# Antibody Fv variants against a bacterial CsbD-like protein

The starting design was an antibody Fv that sat across a loop and an acidic helix of a bacterial CsbD-like domain-containing protein. All structures and effects on binding were computed, not measured, and reflect how a structure prediction model judged the interface.

Target sequence: MNEDRVQGKWKQMKGALKSRWGKLTDDDLDVIEGQKDQLVGKVQERYGIAKDEAQKQVDEWNRVNRDAEMREAEAERQRKAS

Starting design: VH: EVQLQQSGAELVKPGASVKLSCTASGFTSKNDFMHWVKQRPEQGLEWIGRILLELNIIKYDPKFQGKATITADTSSNTAYLQLSSLTSEDTAVYYCAREENALYWGQGTTLTVSS VL: DIVLTQSQKFMSTSVGDRVSVTCKASQNVYIHLAWYQQKPGQSPKALIYSASKRASGVPDRFTGSGSGTDFTLTISNVQSEDLAEYFCQQSLRSLRTFGGGTKLEIK

This is the structural model for those sequences.
Amino acid sequence: MNEDRVQGKWKQMKGALKSRWGKLTDDDLDVIEGQKDQLVGKVQERYGIAKDEAQKQVDEWNRVNRDAEMREAEAERQRKAS
Amino acid sequence: EVQLQQSGAELVKPGASVKLSCTASGFTSKNDFMHWVKQRPEQGLEWIGRILLELNIIKYDPKFQGKATITADTSSNTAYLQLSSLTSEDTAVYYCAREENALYWGQGTTLTVSS
Amino acid sequence: DIVLTQSQKFMSTSVGDRVSVTCKASQNVYIHLAWYQQKPGQSPKALIYSASKRASGVPDRFTGSGSGTDFTLTISNVQSEDLAEYFCQQSLRSLRTFGGGTKLEIK
């Protein structure tokens, strides 16, 4: 169960990464799956942008993704409480 | 200079299995992808699969699921391709290739499957 | 699967000519396209990666161009040693695919 949930979350995260950064390859995503700190570097490489700009994009994506997860969790609690 | 040394030519009978090897020297990248590619004169280049050596992440072309098994020994920087239930359709040259920015190919291993 | 189509299977040219080999992808592959040269009896050799960057040791008469779905390998000032088959390959997806190849003959 926890292993299935972790695998399902990675599949969702991979889809979101491809949506946000279409220039990332499947190999890039496999590297990021094993080493999450590689995301900034891969974005920098594929988009040819400065490291601080890549970091800014990743930080904003993390914030938006975290906010979406929090809204989904709150909606689920409200469904269960009614 | 990337150097890949593949195992020698094989002559095998139908129904047998074979394990081909590919040893890399001079590789130091932590993102080492090793690929296997099949080549027949009329069929061109067919990608079999690849392994990300350090993380043991393996992907196959569905056409080779059940036919091919890719493994690796990272201590010896060696990748392996095992082919099972051999038929005449498996007669081909098999290349390993290391990927950096492109594929850098070994010398090839000729496999002949013959009665 | 991303299908790579090299519409010309066979091309004939003369020393000193300029030829272009084309590759069309069935989907956007951005710049994740490479070109390989395979001389008779030899392994493929990398020529171009990331659509337009020459691999180490490749003469500057080989140039790659294009992005997205339409790619071209151009050989300027063709030499007799350029007799080979040329393949494109995409690396956007883990499932790598190759073009069917273009055989270049020197008259």

Numbering is sequential along each chain, and binder residues are labelled heavy-chain or light-chain. The light chain covered the target's loop from Gly22 to Thr25 and the adjoining Asp26, while the heavy chain lay over the helix at Asp30 and Val31. Both reached target Asp27. The starting design served as the first working design.

## Heavy-chain arginine 50 to lysine, light-chain arginine 93 to lysine

Heavy-chain Arg50 formed salt bridges with target Asp27 and Asp30, and light-chain Arg93 with Asp26. Relative to the working design, these replacements were predicted to disfavor complex formation. The variant could not be placed reliably. Lysine keeps the charge but may not span carboxylates as arginine's broad guanidinium group can.

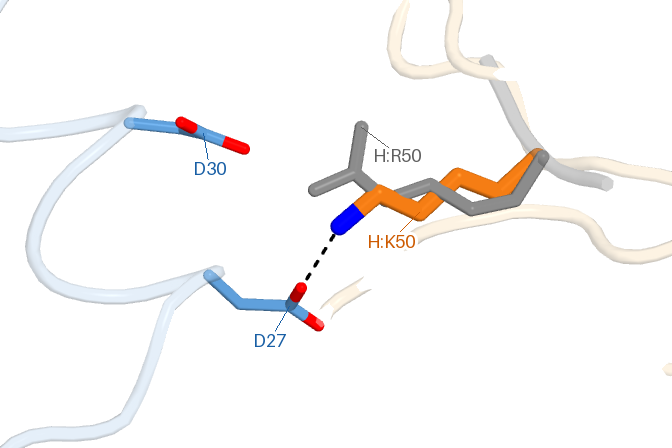
Heavy-chain arginine 50 to lysine near target Asp27 and Asp30, with the old side chain gray, the new one orange and target residues blue. Only one of the repeated predictions is pictured each time, with dashes for its possible hydrogen bonds; a bond that most other predictions lack is treated as absent in the text.

## Heavy-chain leucine 52 to isoleucine, light-chain serine 94 to aspartate

Heavy-chain Leu52 rested against target Val31, and light-chain Ser94 hydrogen-bonded through its backbone to Asp26. The variant was predicted to bind much more weakly than the working design. Its orientation was uncertain, but the new aspartate was probably repelled by the target's acidic patch.

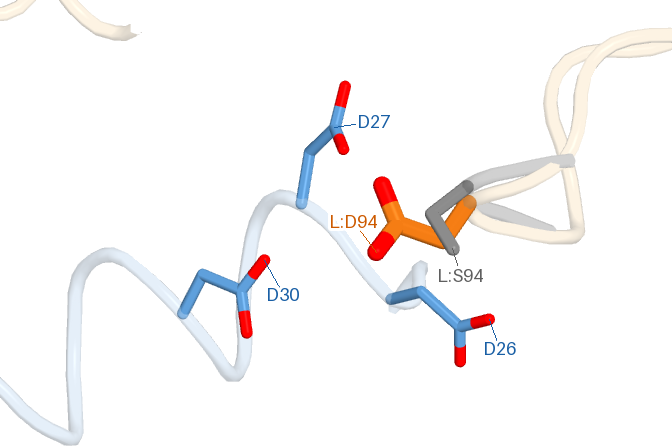
Light-chain serine 94 to aspartate, overlaid on the earlier pose, near target Asp26, Asp27 and Asp30.

## Light-chain serine 91 to glutamine and leucine 92 to threonine

Light-chain Ser91 grazed target Thr25, while Leu92 packed against it and shared a backbone hydrogen bond with Asp26. These replacements weakened predicted binding. No dependable pose emerged; glutamine may have crowded the loop, or threonine covered it less well.

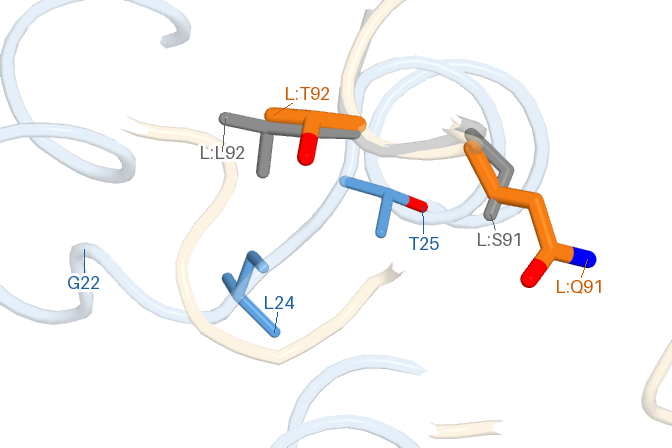
Light-chain serine 91 to glutamine and leucine 92 to threonine, with target Gly22, Leu24 and Thr25.

## Heavy-chain phenylalanine 33 to leucine and arginine 50 to lysine, light-chain tyrosine 30 to glutamate

Heavy-chain Phe33 lay against target Asp27 and Val31, Arg50 paired with Asp27 and Asp30, and light-chain Tyr30 covered Gly22 and Lys23. The modelled hold on the target became much looser. The pose was unresolved, though losing aromatic surface on both chains plausibly compounded the arginine replacement.

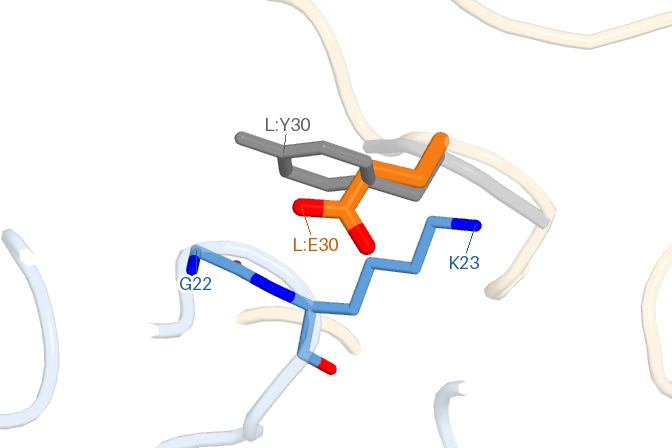
Light-chain tyrosine 30 to glutamate, overlaid on the earlier pose, beside target Gly22 and Lys23.

## Heavy-chain glutamate 54 to lysine, light-chain serine 94 to alanine

Heavy-chain Glu54 had no stable target contact, and light-chain Ser94 bound Asp26 through its backbone. The pair was predicted to favor complex formation, and the variant became the working design. Light-chain Ala94 kept the hydrogen bond and also packed against Asp26. Heavy-chain Lys54 still made no lasting contact, but its charge may have suited the acidic helix.

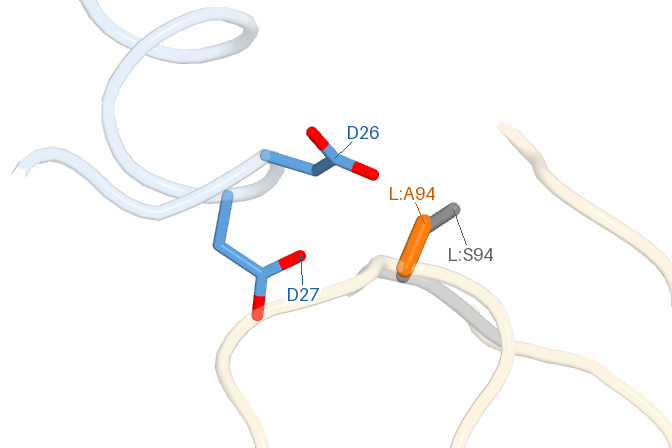
Light-chain serine 94 to alanine beside target Asp26 and Asp27.

## Heavy-chain lysine 54 to alanine, light-chain arginine 96 to aspartate

Heavy-chain Lys54 had no regular partner, whereas light-chain Arg96 formed a salt bridge with target Asp27. Against the working design, the variant's predicted binding was far weaker. It had no trustworthy pose. Turning the attraction to Asp27 into repulsion was the likeliest cause.

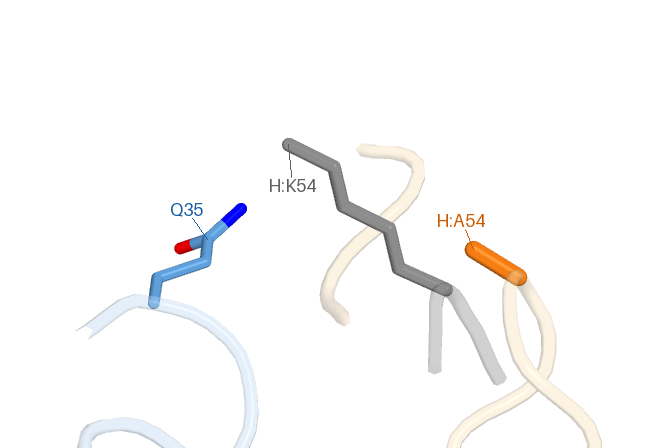
Heavy-chain lysine 54 to alanine, overlaid on the earlier pose, near target Gln35.

## Heavy-chain leucine 52 to tyrosine, light-chain valine 29 to isoleucine and histidine 32 to tyrosine

Heavy-chain Leu52 touched target Val31. Light-chain Val29 had no stable contact, while His32 hydrogen-bonded to the Lys23 backbone and packed against Thr25 and Arg46. The replacements strengthened predicted binding, and all were carried forward.

Heavy-chain Tyr52 reached Asp30 as well as Val31, although heavy-chain Asn31 lost its contact with Val31. Light-chain Tyr32 kept histidine's contacts and added packing against Lys23, while Ile29 remained off the target. The larger rings probably filled the interface better.

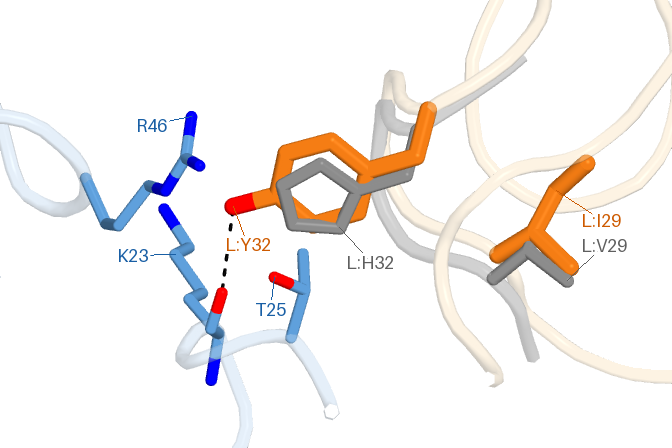
Light-chain histidine 32 to tyrosine and valine 29 to isoleucine, with target Lys23, Thr25 and Arg46.

## Heavy-chain leucine 55 to asparagine, light-chain arginine 93 to lysine

Heavy-chain Leu55 now leaned on target Glu33 and Gly34. Light-chain Arg93 paired with Asp26 but lay near the positive Lys18. The computed hold was neither appreciably tighter nor looser, so the working design stayed.

Heavy-chain Asn55 hydrogen-bonded to the Asp30 backbone and Ile57 gained contact with Glu33, while light-chain Lys93 gave up both the salt bridge and the close approach to Lys18. Gains and losses may have cancelled.

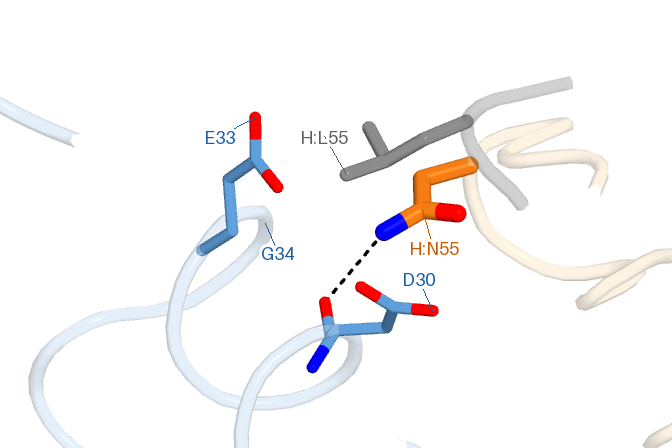
Heavy-chain leucine 55 to asparagine beside target Asp30, Glu33 and Gly34.

## Heavy-chain arginine 50 to histidine and leucine 55 to asparagine, light-chain serine 91 to asparagine

Heavy-chain Arg50 bridged target Asp27 and Asp30, Leu55 touched Glu33 and Gly34, and light-chain Ser91 brushed Thr25. The combination was predicted to disfavor the complex strongly. Heavy-chain Asn55 again bound the Asp30 backbone and light-chain Asn91 only skimmed Thr25. Heavy-chain His50, shorter and mostly neutral, lost the salt bridges, which likely dominated.

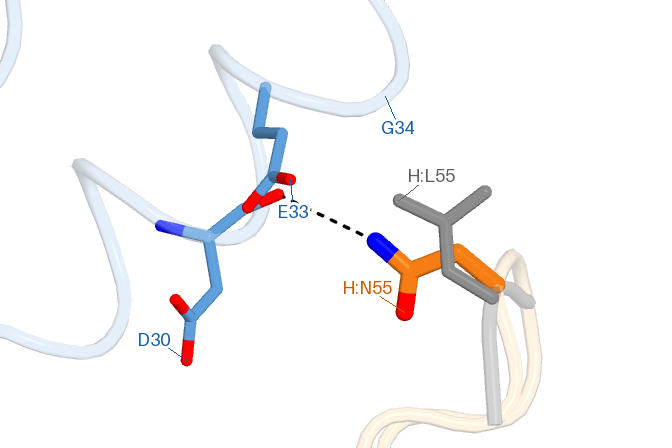
Heavy-chain leucine 55 to asparagine with target Asp30, Glu33 and Gly34.

## Heavy-chain arginine 50 to histidine, light-chain arginine 93 to lysine

Between them, these arginines engaged target Asp26, Asp27 and Asp30. The variant was expected to bind far more weakly than the working design. Heavy-chain His50 scarcely reached Asp27, and light-chain Lys93 scarcely reached Asp26. Since Lys93 had been tolerated earlier, histidine was the stronger suspect.

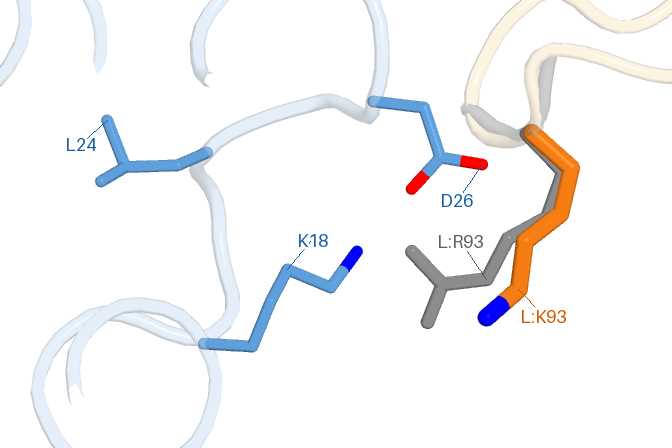
Light-chain arginine 93 to lysine near target Lys18, Leu24 and Asp26.

## Heavy-chain phenylalanine 33 to asparagine, light-chain leucine 92 to arginine and alanine 94 to arginine

Heavy-chain Phe33 covered target Asp27 and Val31, while light-chain Leu92 and Ala94 held Thr25 and Asp26. These replacements weakened modelled binding.

Light-chain Arg92 added hydrogen bonds to the Gly22 and Leu24 backbone, and Arg94 paired with Asp30, though close to the positive Lys14. However, heavy-chain Asn33 left the target, Tyr52 lost Asp30 and Val31, and Leu55 lost Gly34. The new polar contacts apparently could not repay the lost packing.

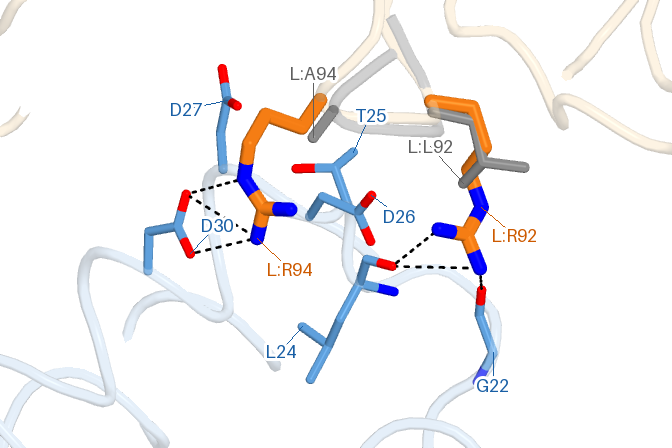
Light-chain leucine 92 to arginine and alanine 94 to arginine, with target Gly22, Leu24, Thr25, Asp26, Asp27 and Asp30.

## Heavy-chain arginine 50 to histidine and leucine 55 to asparagine

Heavy-chain Arg50 held target Asp27 and Asp30, and Leu55 lay over Glu33 and Gly34. The predicted hold on the target loosened. Asn55's hydrogen bond to the Asp30 backbone seemingly could not replace the salt bridges that His50 lacked. The drop was smaller than with light-chain Asn91 also present, a difference the contacts did not explain.

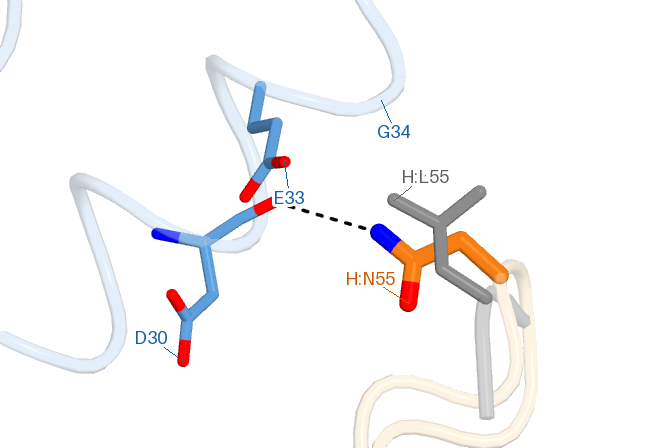
Heavy-chain leucine 55 to asparagine near target Asp30, Glu33 and Gly34.

## Heavy-chain leucine 55 to phenylalanine, light-chain tyrosine 30 to histidine and arginine 96 to tyrosine

Heavy-chain Leu55 contacted target Glu33 and Gly34, light-chain Tyr30 covered Gly22 and Lys23, and light-chain Arg96 paired with Asp27. In the model, this set strongly disfavored complex formation. No clear binding mode remained, but tyrosine's inability to offset the charge of Asp27 was one plausible cause.

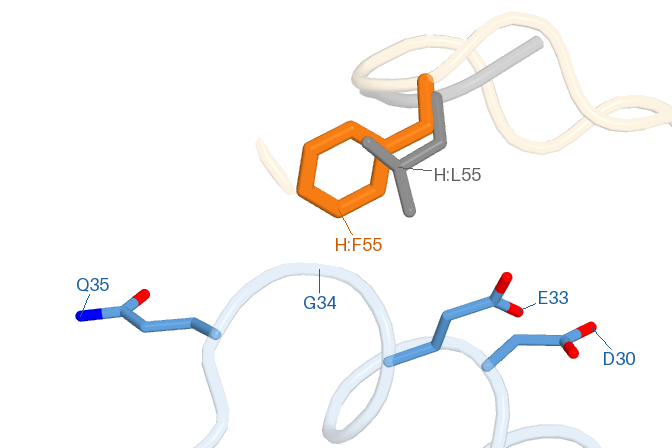
Heavy-chain leucine 55 to phenylalanine, overlaid on the earlier pose, with target Asp30, Glu33, Gly34 and Gln35.

## Heavy-chain serine 29 to isoleucine and leucine 55 to asparagine

Heavy-chain Ser29 had no stable target contact, and Leu55 rested on Glu33 and Gly34. The variant was predicted to bind more tightly and became the working design.

Heavy-chain Asn55 now hydrogen-bonded to Gln35 and the backbone of Asp30 and Val31, and packed against Gly34. Heavy-chain Tyr52 traded its Asp30 contact for a hydrogen bond to Gln35, Lys54 reached Gln35, and Phe33 reached Asp30. Heavy-chain Ile29 stayed off the target but may have repositioned the loops, since Asn55 had not formed this network before.

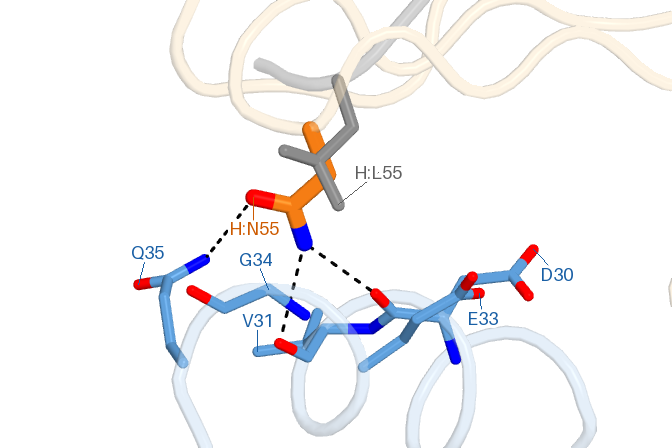
Heavy-chain leucine 55 to asparagine with target Asp30, Val31, Glu33, Gly34 and Gln35.

## Heavy-chain arginine 50 to asparagine, light-chain arginine 93 to lysine

Heavy-chain Arg50 still paired with target Asp27 and Asp30, and light-chain Arg93 with Asp26. The replacements greatly weakened predicted binding. Neither new side chain kept a salt bridge, and heavy-chain Asn50 was probably too short, as well as uncharged, to serve these aspartates.

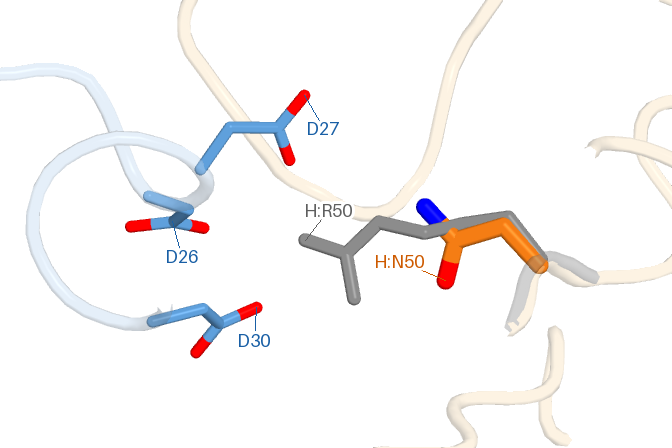
Heavy-chain arginine 50 to asparagine near target Asp26, Asp27 and Asp30.

## Light-chain tyrosine 30 to glycine and leucine 92 to valine

Light-chain Tyr30 lay against target Gly22 and Lys23, and Leu92 against Thr25. The computed hold became far looser. Light-chain Gly30 lost contact, and Val92 kept only the backbone hydrogen bond to Asp26. The smaller residues likely left the target's loop too exposed.

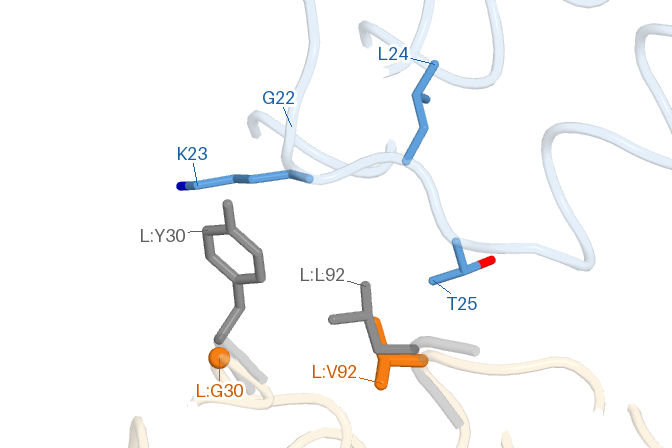
Light-chain tyrosine 30 to glycine and leucine 92 to valine, with target Gly22, Lys23, Leu24 and Thr25.

## Heavy-chain tyrosine 52 to leucine and asparagine 55 to lysine, light-chain tyrosine 32 to histidine

Heavy-chain Tyr52 and Asn55 both engaged target Val31 and Gln35, while light-chain Tyr32 touched Lys23, Thr25 and Arg46. The changes were predicted to disfavor the complex heavily. Heavy-chain Leu52 only brushed Val31, Lys55 held Val31 alone, and light-chain His32 lost the packing against Lys23. Losing the network around Gln35 probably contributed.

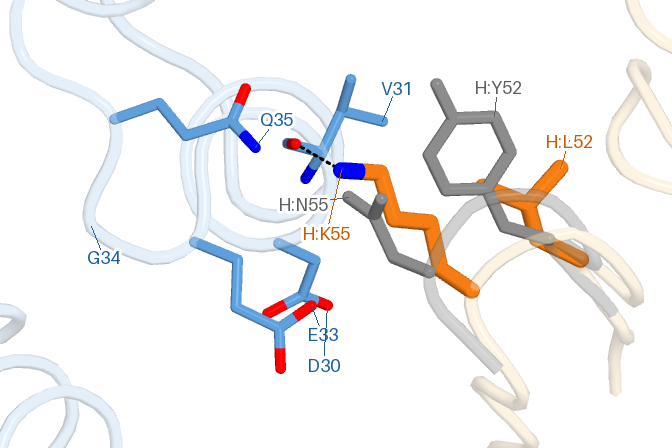
Heavy-chain tyrosine 52 to leucine and asparagine 55 to lysine, with target Asp30, Val31, Glu33, Gly34 and Gln35.

## Heavy-chain tyrosine 52 to phenylalanine and isoleucine 57 to asparagine

Heavy-chain Tyr52 packed against target Val31 and hydrogen-bonded to Gln35, and Ile57 touched Asp30. Predicted binding was weaker than for the working design. Both new side chains kept their packing, but heavy-chain Phe52 lost the Gln35 bond and Phe33 lost Asp30. This suggested a role for the tyrosine hydroxyl, although it was not tested alone.

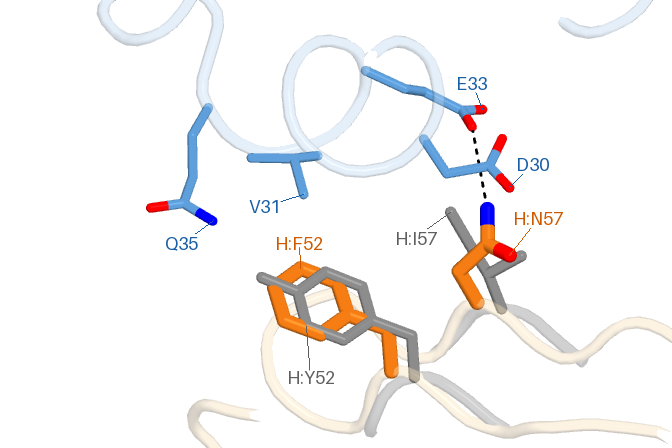
Heavy-chain tyrosine 52 to phenylalanine and isoleucine 57 to asparagine, with target Asp30, Val31, Glu33 and Gln35.

## The final design

The best design overall carried heavy-chain Ile29, Tyr52, Lys54 and Asn55, and light-chain Ile29, Tyr32 and Ala94. It was predicted to bind far better than the starting design, with moderate confidence in the interface.

Final design: VH: EVQLQQSGAELVKPGASVKLSCTASGFTIKNDFMHWVKQRPEQGLEWIGRIYLKNNIIKYDPKFQGKATITADTSSNTAYLQLSSLTSEDTAVYYCAREENALYWGQGTTLTVSS VL: DIVLTQSQKFMSTSVGDRVSVTCKASQNIYIYLAWYQQKPGQSPKALIYSASKRASGVPDRFTGSGSGTDFTLTISNVQSEDLAEYFCQQSLRALRTFGGGTKLEIK

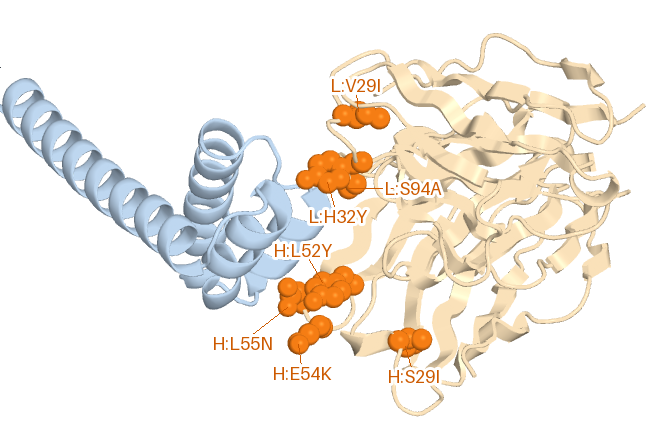
The final complex, with the target pale blue, the binder pale orange and side chains that differ from the start as orange spheres.

## What this target wants from a binder

The predictions favored positive charge facing target Asp26, Asp27 and Asp30, above all arginine at heavy-chain 50 and light-chain 96. Light-chain Arg93 and heavy-chain Lys59 also formed salt bridges, though the former appeared more replaceable.

Around this centre, they favored bulky side chains: light-chain Tyr30, Tyr32 and Leu92 over the target's loop, and heavy-chain Phe33 and Tyr52 over Val31. A small alanine at light-chain 94 suited Asp26. Near target Gln35, they favored the hydrogen-bonding heavy-chain Tyr52, Lys54 and Asn55, with Ile29 possibly helping indirectly.

The predictions argued against acidic residues facing the aspartates, any tested substitute for heavy-chain Arg50, and trimming the packing residues. Because replacements always came in groups, these preferences remained inferences.